# Swaps in an antibody Fv against an Alicyclobacillus LexA DNA binding domain-containing protein

Target sequence: MANTLMYEAVAAKLRELYDTHQRPIGPTEIGLALGFDYQQASSRTSPMLKRLVAEGSAKRTPNGKYVPVQESEVTS

Starting heavy chain (HC) and light chain (LC), each numbered sequentially: VH: DVQLQESGPSLVKPSQTLSLTCSVTGDSITNDGWSWIRKFPGNRLEYMGYVYDDGSINYNPSLKSRISITRDTSKNQYYLDLNSVTTEDTATYYCANTDGEYWGQGTLVTVSA VL: DIVLTQSPATLSVTPGNSVSLSCRASQSVYQLLHWYQQKSHESPRLLIKYATQSASGIPSRFSGSGSGTDFTLSINSVETEDFGMYFCQQLYAFPATFGGGTKLEIK

Co-folded model of the target and the binder:
Amino acid sequence: MANTLMYEAVAAKLRELYDTHQRPIGPTEIGLALGFDYQQASSRTSPMLKRLVAEGSAKRTPNGKYVPVQESEVTS
Amino acid sequence: DVQLQESGPSLVKPSQTLSLTCSVTGDSITNDGWSWIRKFPGNRLEYMGYVYDDGSINYNPSLKSRISITRDTSKNQYYLDLNSVTTEDTATYYCANTDGEYWGQGTLVTVSA
Amino acid sequence: DIVLTQSPATLSVTPGNSVSLSCRASQSVYQLLHWYQQKSHESPRLLIKYATQSASGIPSRFSGSGSGTDFTLSINSVETEDFGMYFCQQLYAFPATFGGGTKLEIK
């Protein structure tokens, strides 16, 4: 999966799982939902989640899970 | 299933470094985040910090630069170093995963001259 | 730091009765609050995650409610194995602070 498609897939899956479970979601759970095996799930998704946090699209909780941030402000 | 066990000295002198090991079995430590938590006399719990699956670190600011958490993925272990201890660091130390689902049995560390 | 205030400090109950334990946060933590049980000589046990969600293997008599600053752990029909300490922990802001605990004891 290309890096751009992977980034968008991780972002979309985080929102989907968050909406479904109403709790912060970890990188392993996202990776398993995207079809990665257990051994790779976290390592495949964590870089994209960190990028989402750096770009303000997600927040990392103190226990290392993620919540999506809705883009509430419209850039003028 | 995942099991955690703390190991290290039970007695440390003031001003020394407290060093503990958490041994993890049943999963690779690269598949989760791992924390150190301590319980003081009087039942007060304190989150100390963690190392997450990607190796990133988060420390309680109250411990400032005294704390270091590291891991060795080849041994499936992670570690706590707490520098310049005082008697106020006497506590039961726990290792746990970041979700709080798996905990070690705890190890009492006494800081005394 | 976010301060979590648990009340009461001690709660005496006869087995079979129901109780509610309170945890109040100094600022909103939304739903990002866990509840733990710790019996004498044991490690903490996760009961409720994110205010309302039962952890794996936890009896249904334990339930959590609340959001923002006010949270409640409810234990319906307390059993003898439920006596011990109960702690809340917030997962909203670093550091992930714990409350001071409530001791649940036999009346």
């Amino acid at each position: 999966m290309a890096n751009t498609l992977m980034y968008e897939a991780v972002a979309a899956k985080l929102r989907e799982l968050y909406d479904t479970h109403q709790r912060p979601i970890g990188p392993t759970e996202i990776g398993l939902a995207l079809g990665f095996d257990y051994q790779q799930a976290s390592s495949r998704t964590s870089p994209m989640l960190k990028r989402l946090v750096a770009e303000g699209s997600a927040k990392r909780t103190p226990n290392g899970k993620y919540v999506p941030v809705q883009e509430s402000e419209v850039t003028s | 299933d995942v099991q955690l066990q703390e190991s290290g000295p039970s007695l440390v002198k003031p001003s020394q470094t407290l060093s503990l090991t958490c041994s993890v079995t049943g999963d690779s430590i690269t598949n989760d985040g791992w924390s150190w938590i301590r319980k003081f006399p009087g039942n007060r719990l304190e989150y100390m910090g963690y190392v997450y699956d990607d190796g990133s670190i988060n420390y309680n600011p109250s411990l400032k630069s005294r704390i270091s958490i590291t891991r060795d993925t080849s041994k499936n272990q992670y570690y706590l170093d707490l520098n310049s201890v005082t008697t106020e660091d006497t506590a039961t130390y726990y290792c746990a995963n970041t979700d709080g689902e798996y905990w070690g049995q705890g190890t009492l560390v006494t800081v005394s001259a | 730091d976010i301060v979590l205030t648990q009340s009461p400090a001690t709660l005496s109950v006869t087995p079979g009765n129901s109780v509610s334990l309170s945890c109040r946060a100094s600022q909103s933590v939304y739903q990002l609050l866990h509840w733990y049980q710790q019996k004498s000589h044991e490690s903490p046990r996760l009961l409720i995650k994110y205010a309302t969600q039962s952890a794996s293997g936890i009896p249904s008599r334990f339930s959590g409610s609340g959001s923002g600053t006010d949270f409640t752990l409810s234990i319906n029909s307390v059993e003898t194995e439920d006596f011990g300490m109960y702690f809340c922990q917030q997962l909203y802001a670093f550091p992930a602070t714990f409350g001071g605990g409530t001791k649940l004891e036999i009346k």

All structures, and all verdicts on whether binding rises, falls or holds, are computed rather than measured.

## LC p.Tyr50Gln

Is LC p.Tyr50Gln an upgrade?

Prediction: No, a large downgrade. The tyrosine lies against target Arg23 and Pro24 and hydrogen-bonds to target Asn63. The glutamine variant cannot be placed reliably, which suggests that the starting design leans on at least one of those contacts.

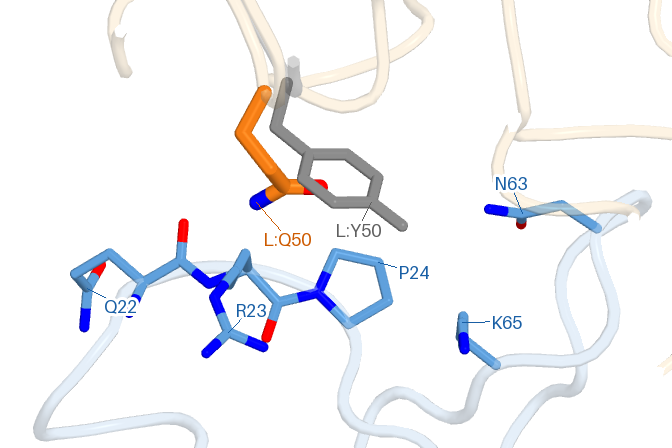
LC p.Tyr50Gln overlaid on the parent pose, with the old side chain gray, the new one orange, and target Gln22, Arg23, Pro24, Asn63 and Lys65 blue. Only one of the repeated predictions is pictured each time, with dashes for its possible hydrogen bonds; the text goes by what most predictions agree on, which may be fewer bonds.

## HC p.Asp27Asn

Is this binder improved by HC p.Asp27Asn?

Prediction: It appears not; binding hardly changes. Asparagine keeps the aspartate's hydrogen bond to target Tyr38 and also rests against that residue, so the negative charge seems dispensable. HC Asp54 gains a salt bridge to target Arg60 without evident benefit. The swap is not kept.

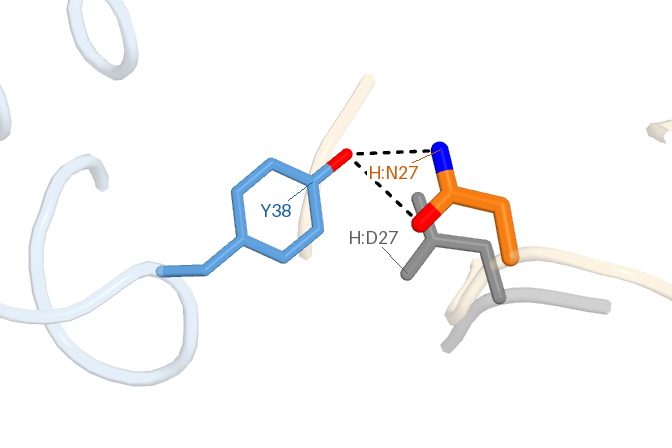
HC p.Asp27Asn beside target Tyr38.

## HC p.Ser56Asn

How should HC p.Ser56Asn rank against the parent sequence, the best design so far?

Prediction: Below it. Serine hydrogen-bonds to target Arg60, whereas the variant has no dependable pose. The longer amide may fit poorly where a small hydroxyl sits.

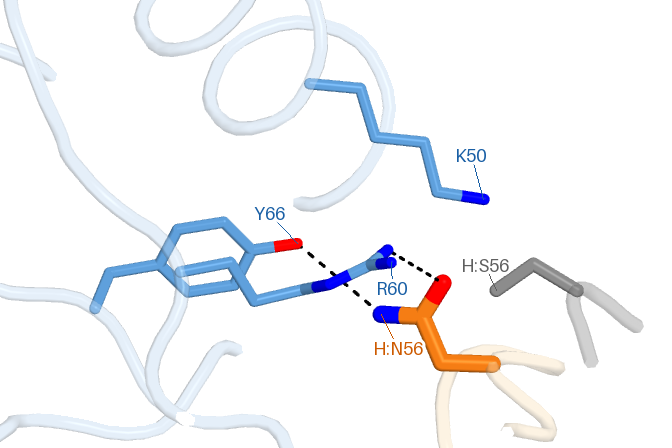
HC p.Ser56Asn with target Lys50, Arg60 and Tyr66.

## HC p.Asp53Asn and p.Gly55Arg; LC p.Leu91Ile and p.Phe94Ser

Are these four swaps an upgrade?

Prediction: No, a steep downgrade. In the parent sequence, HC Asp53 hydrogen-bonds to target Ser42 and Ser46, LC Leu91 and Phe94 meet target Asn63 and Pro62 respectively, and HC Gly55 makes no lasting contact. The variant's placement is uncertain. Weaker hydrogen bonds or lost packing could contribute, but no swap can be singled out.

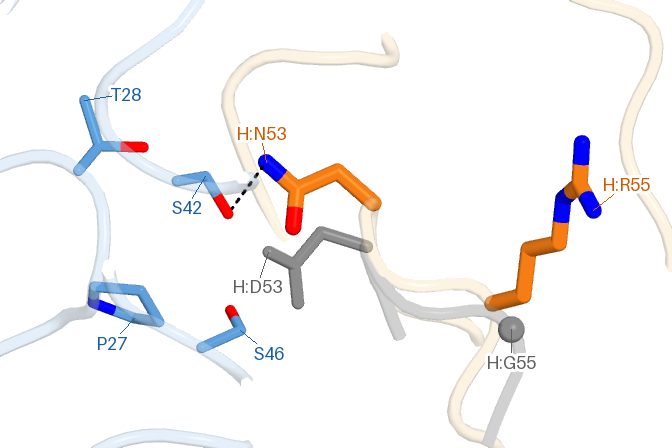
HC p.Asp53Asn and p.Gly55Arg with target Pro27, Thr28, Ser42 and Ser46.

## HC p.Tyr52Phe, p.Asp53Val and p.Asp54Leu; LC p.Phe94Met

Does this combination improve the binder?

Prediction: It appears not; binding worsens sharply. The original HC Tyr52 and LC Phe94 touch target Gly64 and Pro62 respectively, HC Asp53 bonds to the two target serines, and HC Asp54 pairs with target Lys50. No convincing complex emerges afterwards. Valine and leucine cannot supply the aspartates' polar bonds, a plausible cause that this round does not isolate.

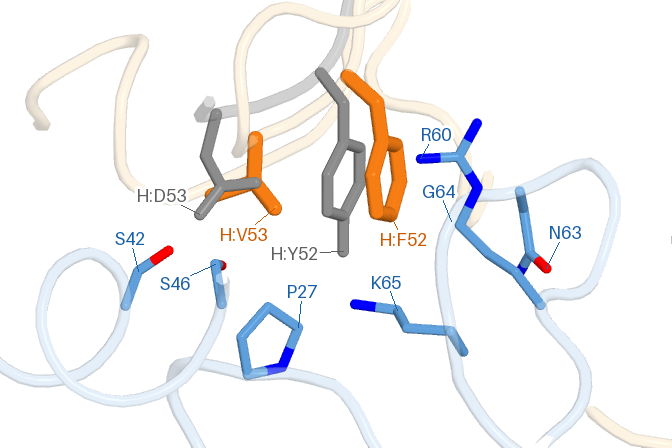
HC p.Tyr52Phe and p.Asp53Val overlaid on the parent pose, with target Pro27, Ser42, Ser46, Arg60, Asn63, Gly64 and Lys65.

## HC p.Thr98Gln

Where does HC p.Thr98Gln rank against the parent sequence?

Prediction: Above it, and the swap is carried forward. Threonine touches target Asn63 and bonds to its backbone. Glutamine keeps both contacts, bonds to the backbone of target Gly64, lies along target Lys65, and adds a bond from its own backbone to target Asn63.

The longer reach of its amide probably explains the gain. Elsewhere, HC Tyr50 trades contact with target Pro62 for a bond to the target's Asn63 backbone, while HC Ser56 and LC Tyr50 lose their bonds to target Arg60 and Asn63 respectively.

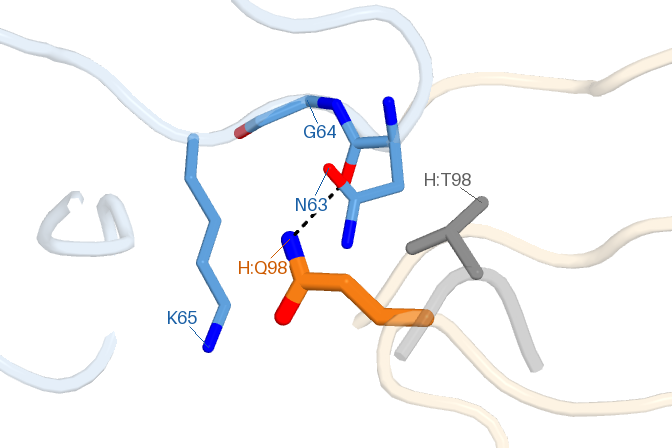
HC p.Thr98Gln with target Asn63, Gly64 and Lys65.

## HC p.Asp27His and p.Tyr52Asp; LC p.Tyr50Arg and p.Leu91Ile

Is this set an upgrade on the new parent sequence?

Prediction: No, a major downgrade. It alters contacts with target Tyr38 and Asn63 and removes two rings: HC Tyr52, against target Arg60 and Gly64, and LC Tyr50, against target Arg23 and Pro24. The new contacts are unresolved, though lost packing and repulsion from target Arg23 are both possible causes.

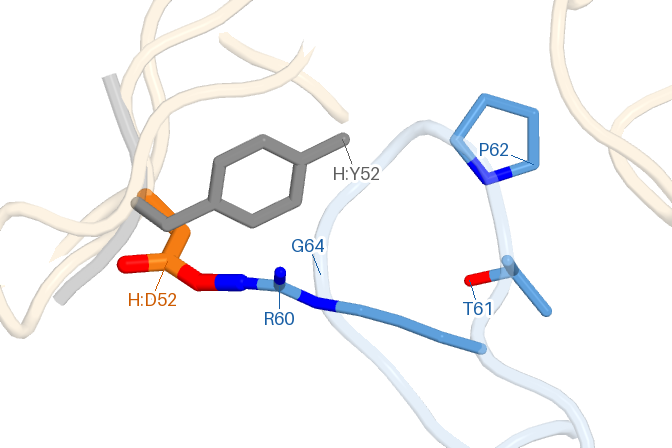
HC p.Tyr52Asp with target Arg60, Thr61, Pro62 and Gly64.

## LC p.Tyr92Pro

Is the binder improved by LC p.Tyr92Pro?

Prediction: It appears not; binding is far weaker. LC Tyr92 hydrogen-bonds to target Lys59 through its own backbone. Proline restricts backbone geometry and may bend the loop out of register, although the variant gives no trustworthy pose to confirm this.

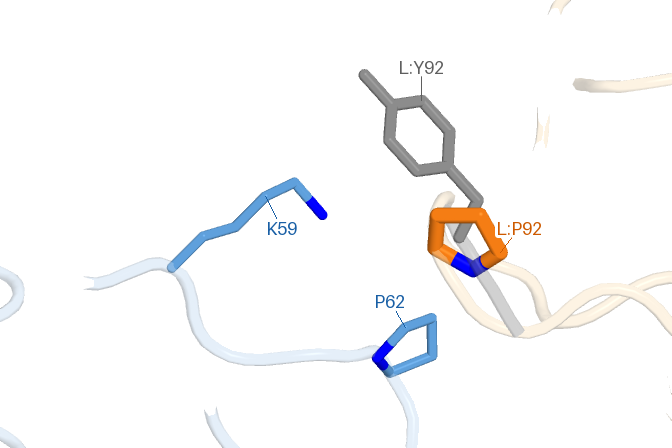
LC p.Tyr92Pro overlaid on the parent pose, with target Lys59 and Pro62.

## HC p.Asn31Gln, p.Tyr50Leu, p.Tyr52His and p.Asp54Arg

How does this variant rank against the parent sequence?

Prediction: Far below it. HC Asn31 contacts target Thr28 and Tyr38, the two HC tyrosines bond to the target backbone at Asn63 and Pro62, and HC Asp54 forms a salt bridge with target Lys50. The variant finds no clear binding position. Reversing the charge beside that lysine may hurt, but so may the other swaps.

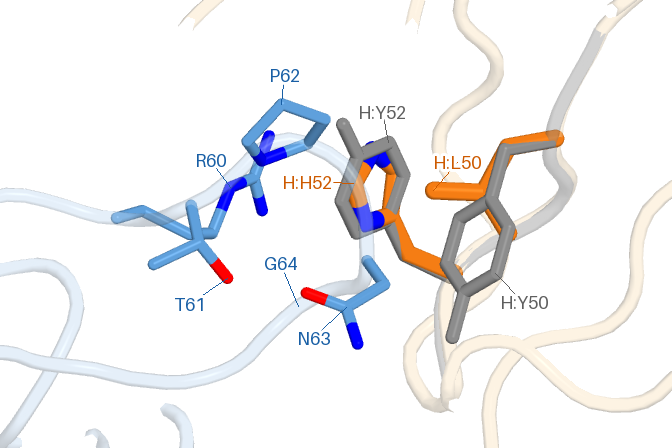
HC p.Tyr52His and p.Tyr50Leu overlaid on the parent pose, with target Arg60 through Gly64.

## HC p.Asn31Leu and p.Tyr52Arg; LC p.Tyr92Ile and p.Phe94Val

Do these swaps amount to an upgrade?

Prediction: No, a severe downgrade. Three aromatic residues facing the target between Lys59 and Gly64 disappear, as does the asparagine beside target Tyr38. An arginine near target Arg60 could be repelled, but with four changes and no reliable complex, the cause stays open.

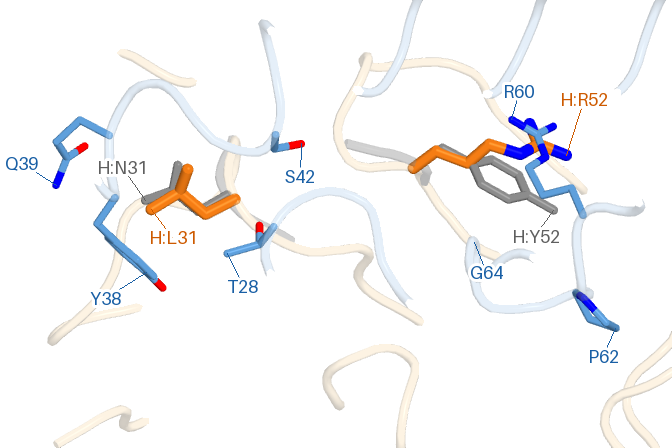
HC p.Tyr52Arg and p.Asn31Leu overlaid on the parent pose, with target Thr28, Tyr38, Gln39, Ser42, Arg60, Pro62 and Gly64.

## HC p.Tyr50Trp; LC p.Leu32Lys, p.Ala93Tyr and p.Phe94Leu

Is the binder better with these swaps?

Prediction: It appears not; binding drops greatly. Beforehand, HC Tyr50 bonds to target Asn63, LC Leu32 sits against target Pro24, and LC Phe94 meets target Pro62, which LC Ala93 grazes. The new arrangement is uncertain. Larger rings might crowd the target loop, and lysine might suit the nonpolar Pro24 contact poorly.

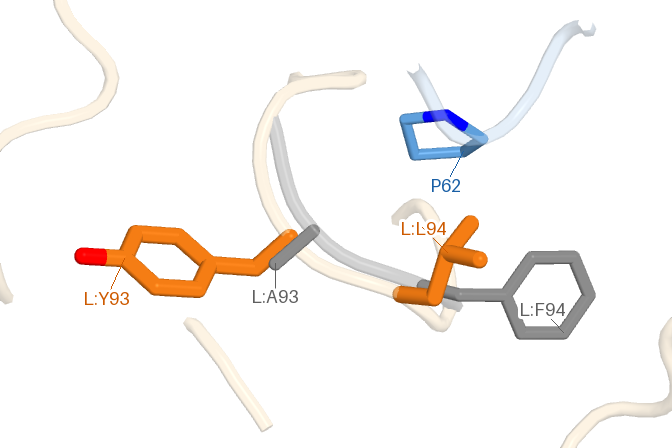
LC p.Phe94Leu and p.Ala93Tyr overlaid on the parent pose, with target Pro62.

## LC p.Ala55Val

Where does LC p.Ala55Val stand against the parent sequence?

Prediction: Level with it. Neither side chain consistently reaches the target, so the added bulk presumably has little to act on. Alanine stays.

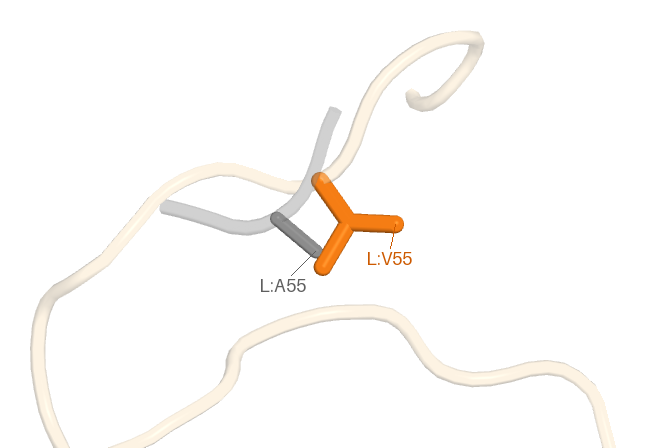
LC p.Ala55Val, with no target residue near enough to draw.

## HC p.Asp32Asn and p.Glu101Asp; LC p.Leu32Val and p.Phe94Tyr

Is this group of swaps an upgrade?

Prediction: Yes, an upgrade, and all four join the parent sequence. Neither HC position steadily contacts the target before or after. LC Val32 preserves the packing against target Pro24, while LC Tyr94 only brushes target Pro62, where phenylalanine makes fuller contact.

New hydrogen bonds link HC Asn58 to the target's Pro62 backbone and LC Tyr50 to target Lys65. HC Tyr52 loses its bond to that backbone, and LC Gln53 lets go of target His21 and Arg23. This exchange does not clearly explain the gain, and no single swap earns the credit.

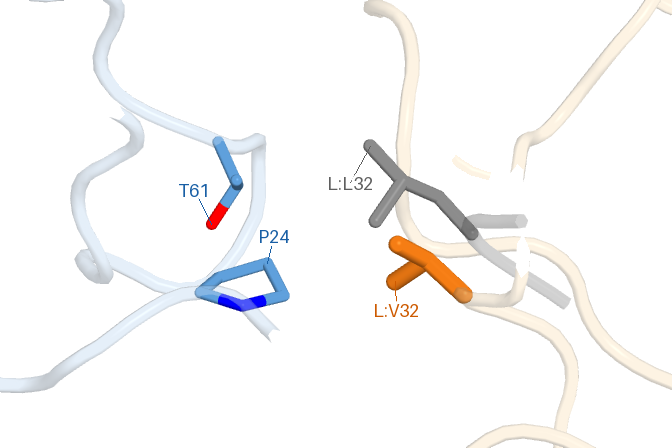
LC p.Leu32Val with target Pro24 and Thr61.

## HC p.Asp27Asn and p.Asp53Leu; LC p.Ala93Ser and p.Tyr94Ser

Do these changes improve the binder?

Prediction: It appears not; binding worsens markedly. HC Leu53 merely skims target Ser42, where aspartate bonds to both target Ser42 and Ser46, and HC position 27 loses its hold on target Tyr38. LC Ser93 gains a bond to target Lys59, and LC Ser94 makes only glancing contact. HC Asn31 and Gln98 also lose bonds to target Gln39 and Gly64 respectively.

Since HC p.Asp27Asn alone is neutral in the starting design, losing HC Asp53 is a likelier cause, though unproven.

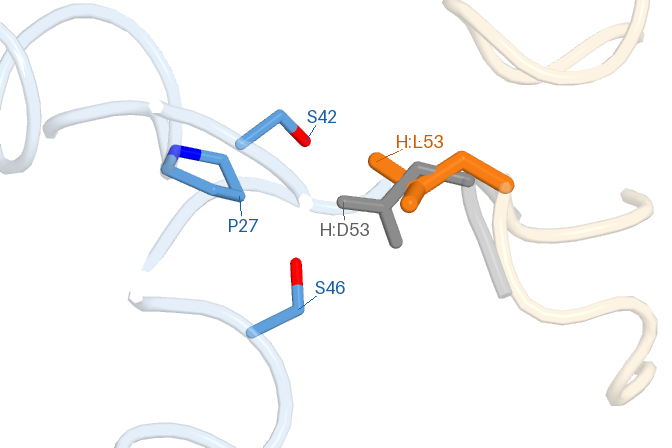
HC p.Asp53Leu with target Pro27, Ser42 and Ser46.

## LC p.Tyr50Asp

How should LC p.Tyr50Asp rank against the parent sequence?

Prediction: About level, and it is not adopted. Aspartate still touches target Arg23 but gives up the tyrosine's contact with target Pro24 and its bond to target Lys65. Attraction to this positive patch may compensate. Unlike the glutamine swap, this one enters a design in which LC Tyr50 no longer bonds to target Asn63, which may also matter.

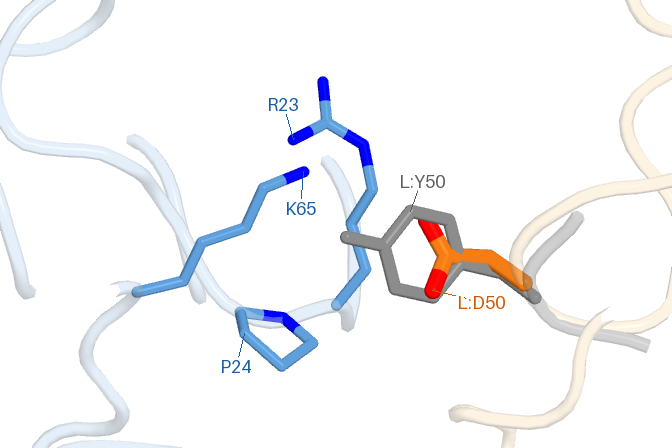
LC p.Tyr50Asp with target Arg23, Pro24 and Lys65.

## LC p.Tyr50Arg

Is LC p.Tyr50Arg an upgrade?

Prediction: No, a large downgrade. Like aspartate, arginine retains only the packing against target Arg23, but it puts positive charge close to target Arg23 and Lys65. HC Asn31 also loses its bond to target Gln39. The contrast with aspartate in the same parent sequence points to charge repulsion.

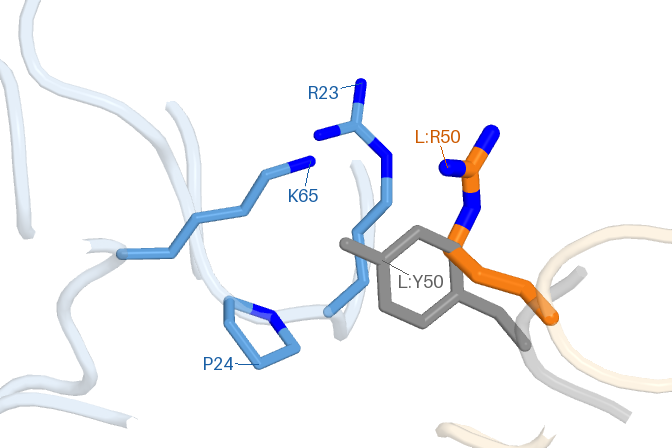
LC p.Tyr50Arg with target Arg23, Pro24 and Lys65.

## What does this target want from a binder?

The best design carries HC p.Asp32Asn, p.Thr98Gln and p.Glu101Asp with LC p.Leu32Val and p.Phe94Tyr. It is predicted to bind far better than the start, with moderate confidence in its modelled interface.

Its sequence: VH: DVQLQESGPSLVKPSQTLSLTCSVTGDSITNNGWSWIRKFPGNRLEYMGYVYDDGSINYNPSLKSRISITRDTSKNQYYLDLNSVTTEDTATYYCANQDGDYWGQGTLVTVSA VL: DIVLTQSPATLSVTPGNSVSLSCRASQSVYQVLHWYQQKSHESPRLLIKYATQSASGIPSRFSGSGSGTDFTLSINSVETEDFGMYFCQQLYAYPATFGGGTKLEIK

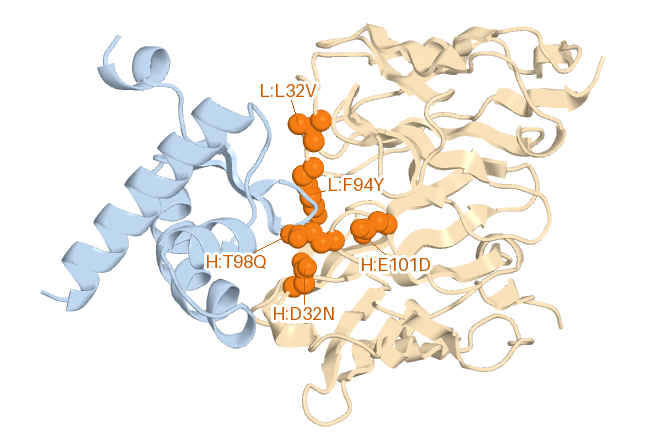
The whole final complex, with the target pale blue, the binder pale orange and side chains that differ from the start as orange spheres.

The predictions favor a close grip on the target's Pro62 to Lys65 stretch. Glutamine at HC 98, whose amide can reach the target backbone, is the only swap that helps on its own. Around it, HC Tyr50, HC Tyr52 and LC Leu91 supply packing, and HC Asp99 pairs with target Lys65.

They also favor keeping aspartates at HC 53, for target Ser42 and Ser46, and at HC 54, for target Lys50, although that evidence comes from combined swaps. HC 27 can meet target Tyr38 with aspartate or, in the starting design, asparagine. LC 50 accepts tyrosine or aspartate in the final design.

The modelled results argue against arginine at LC 50, proline at LC 92 and, at least in the starting design, glutamine at LC 50 or asparagine at HC 56. They also discourage changing the chemistry of several contact residues at once: the only combination predicted to help consists of conservative swaps.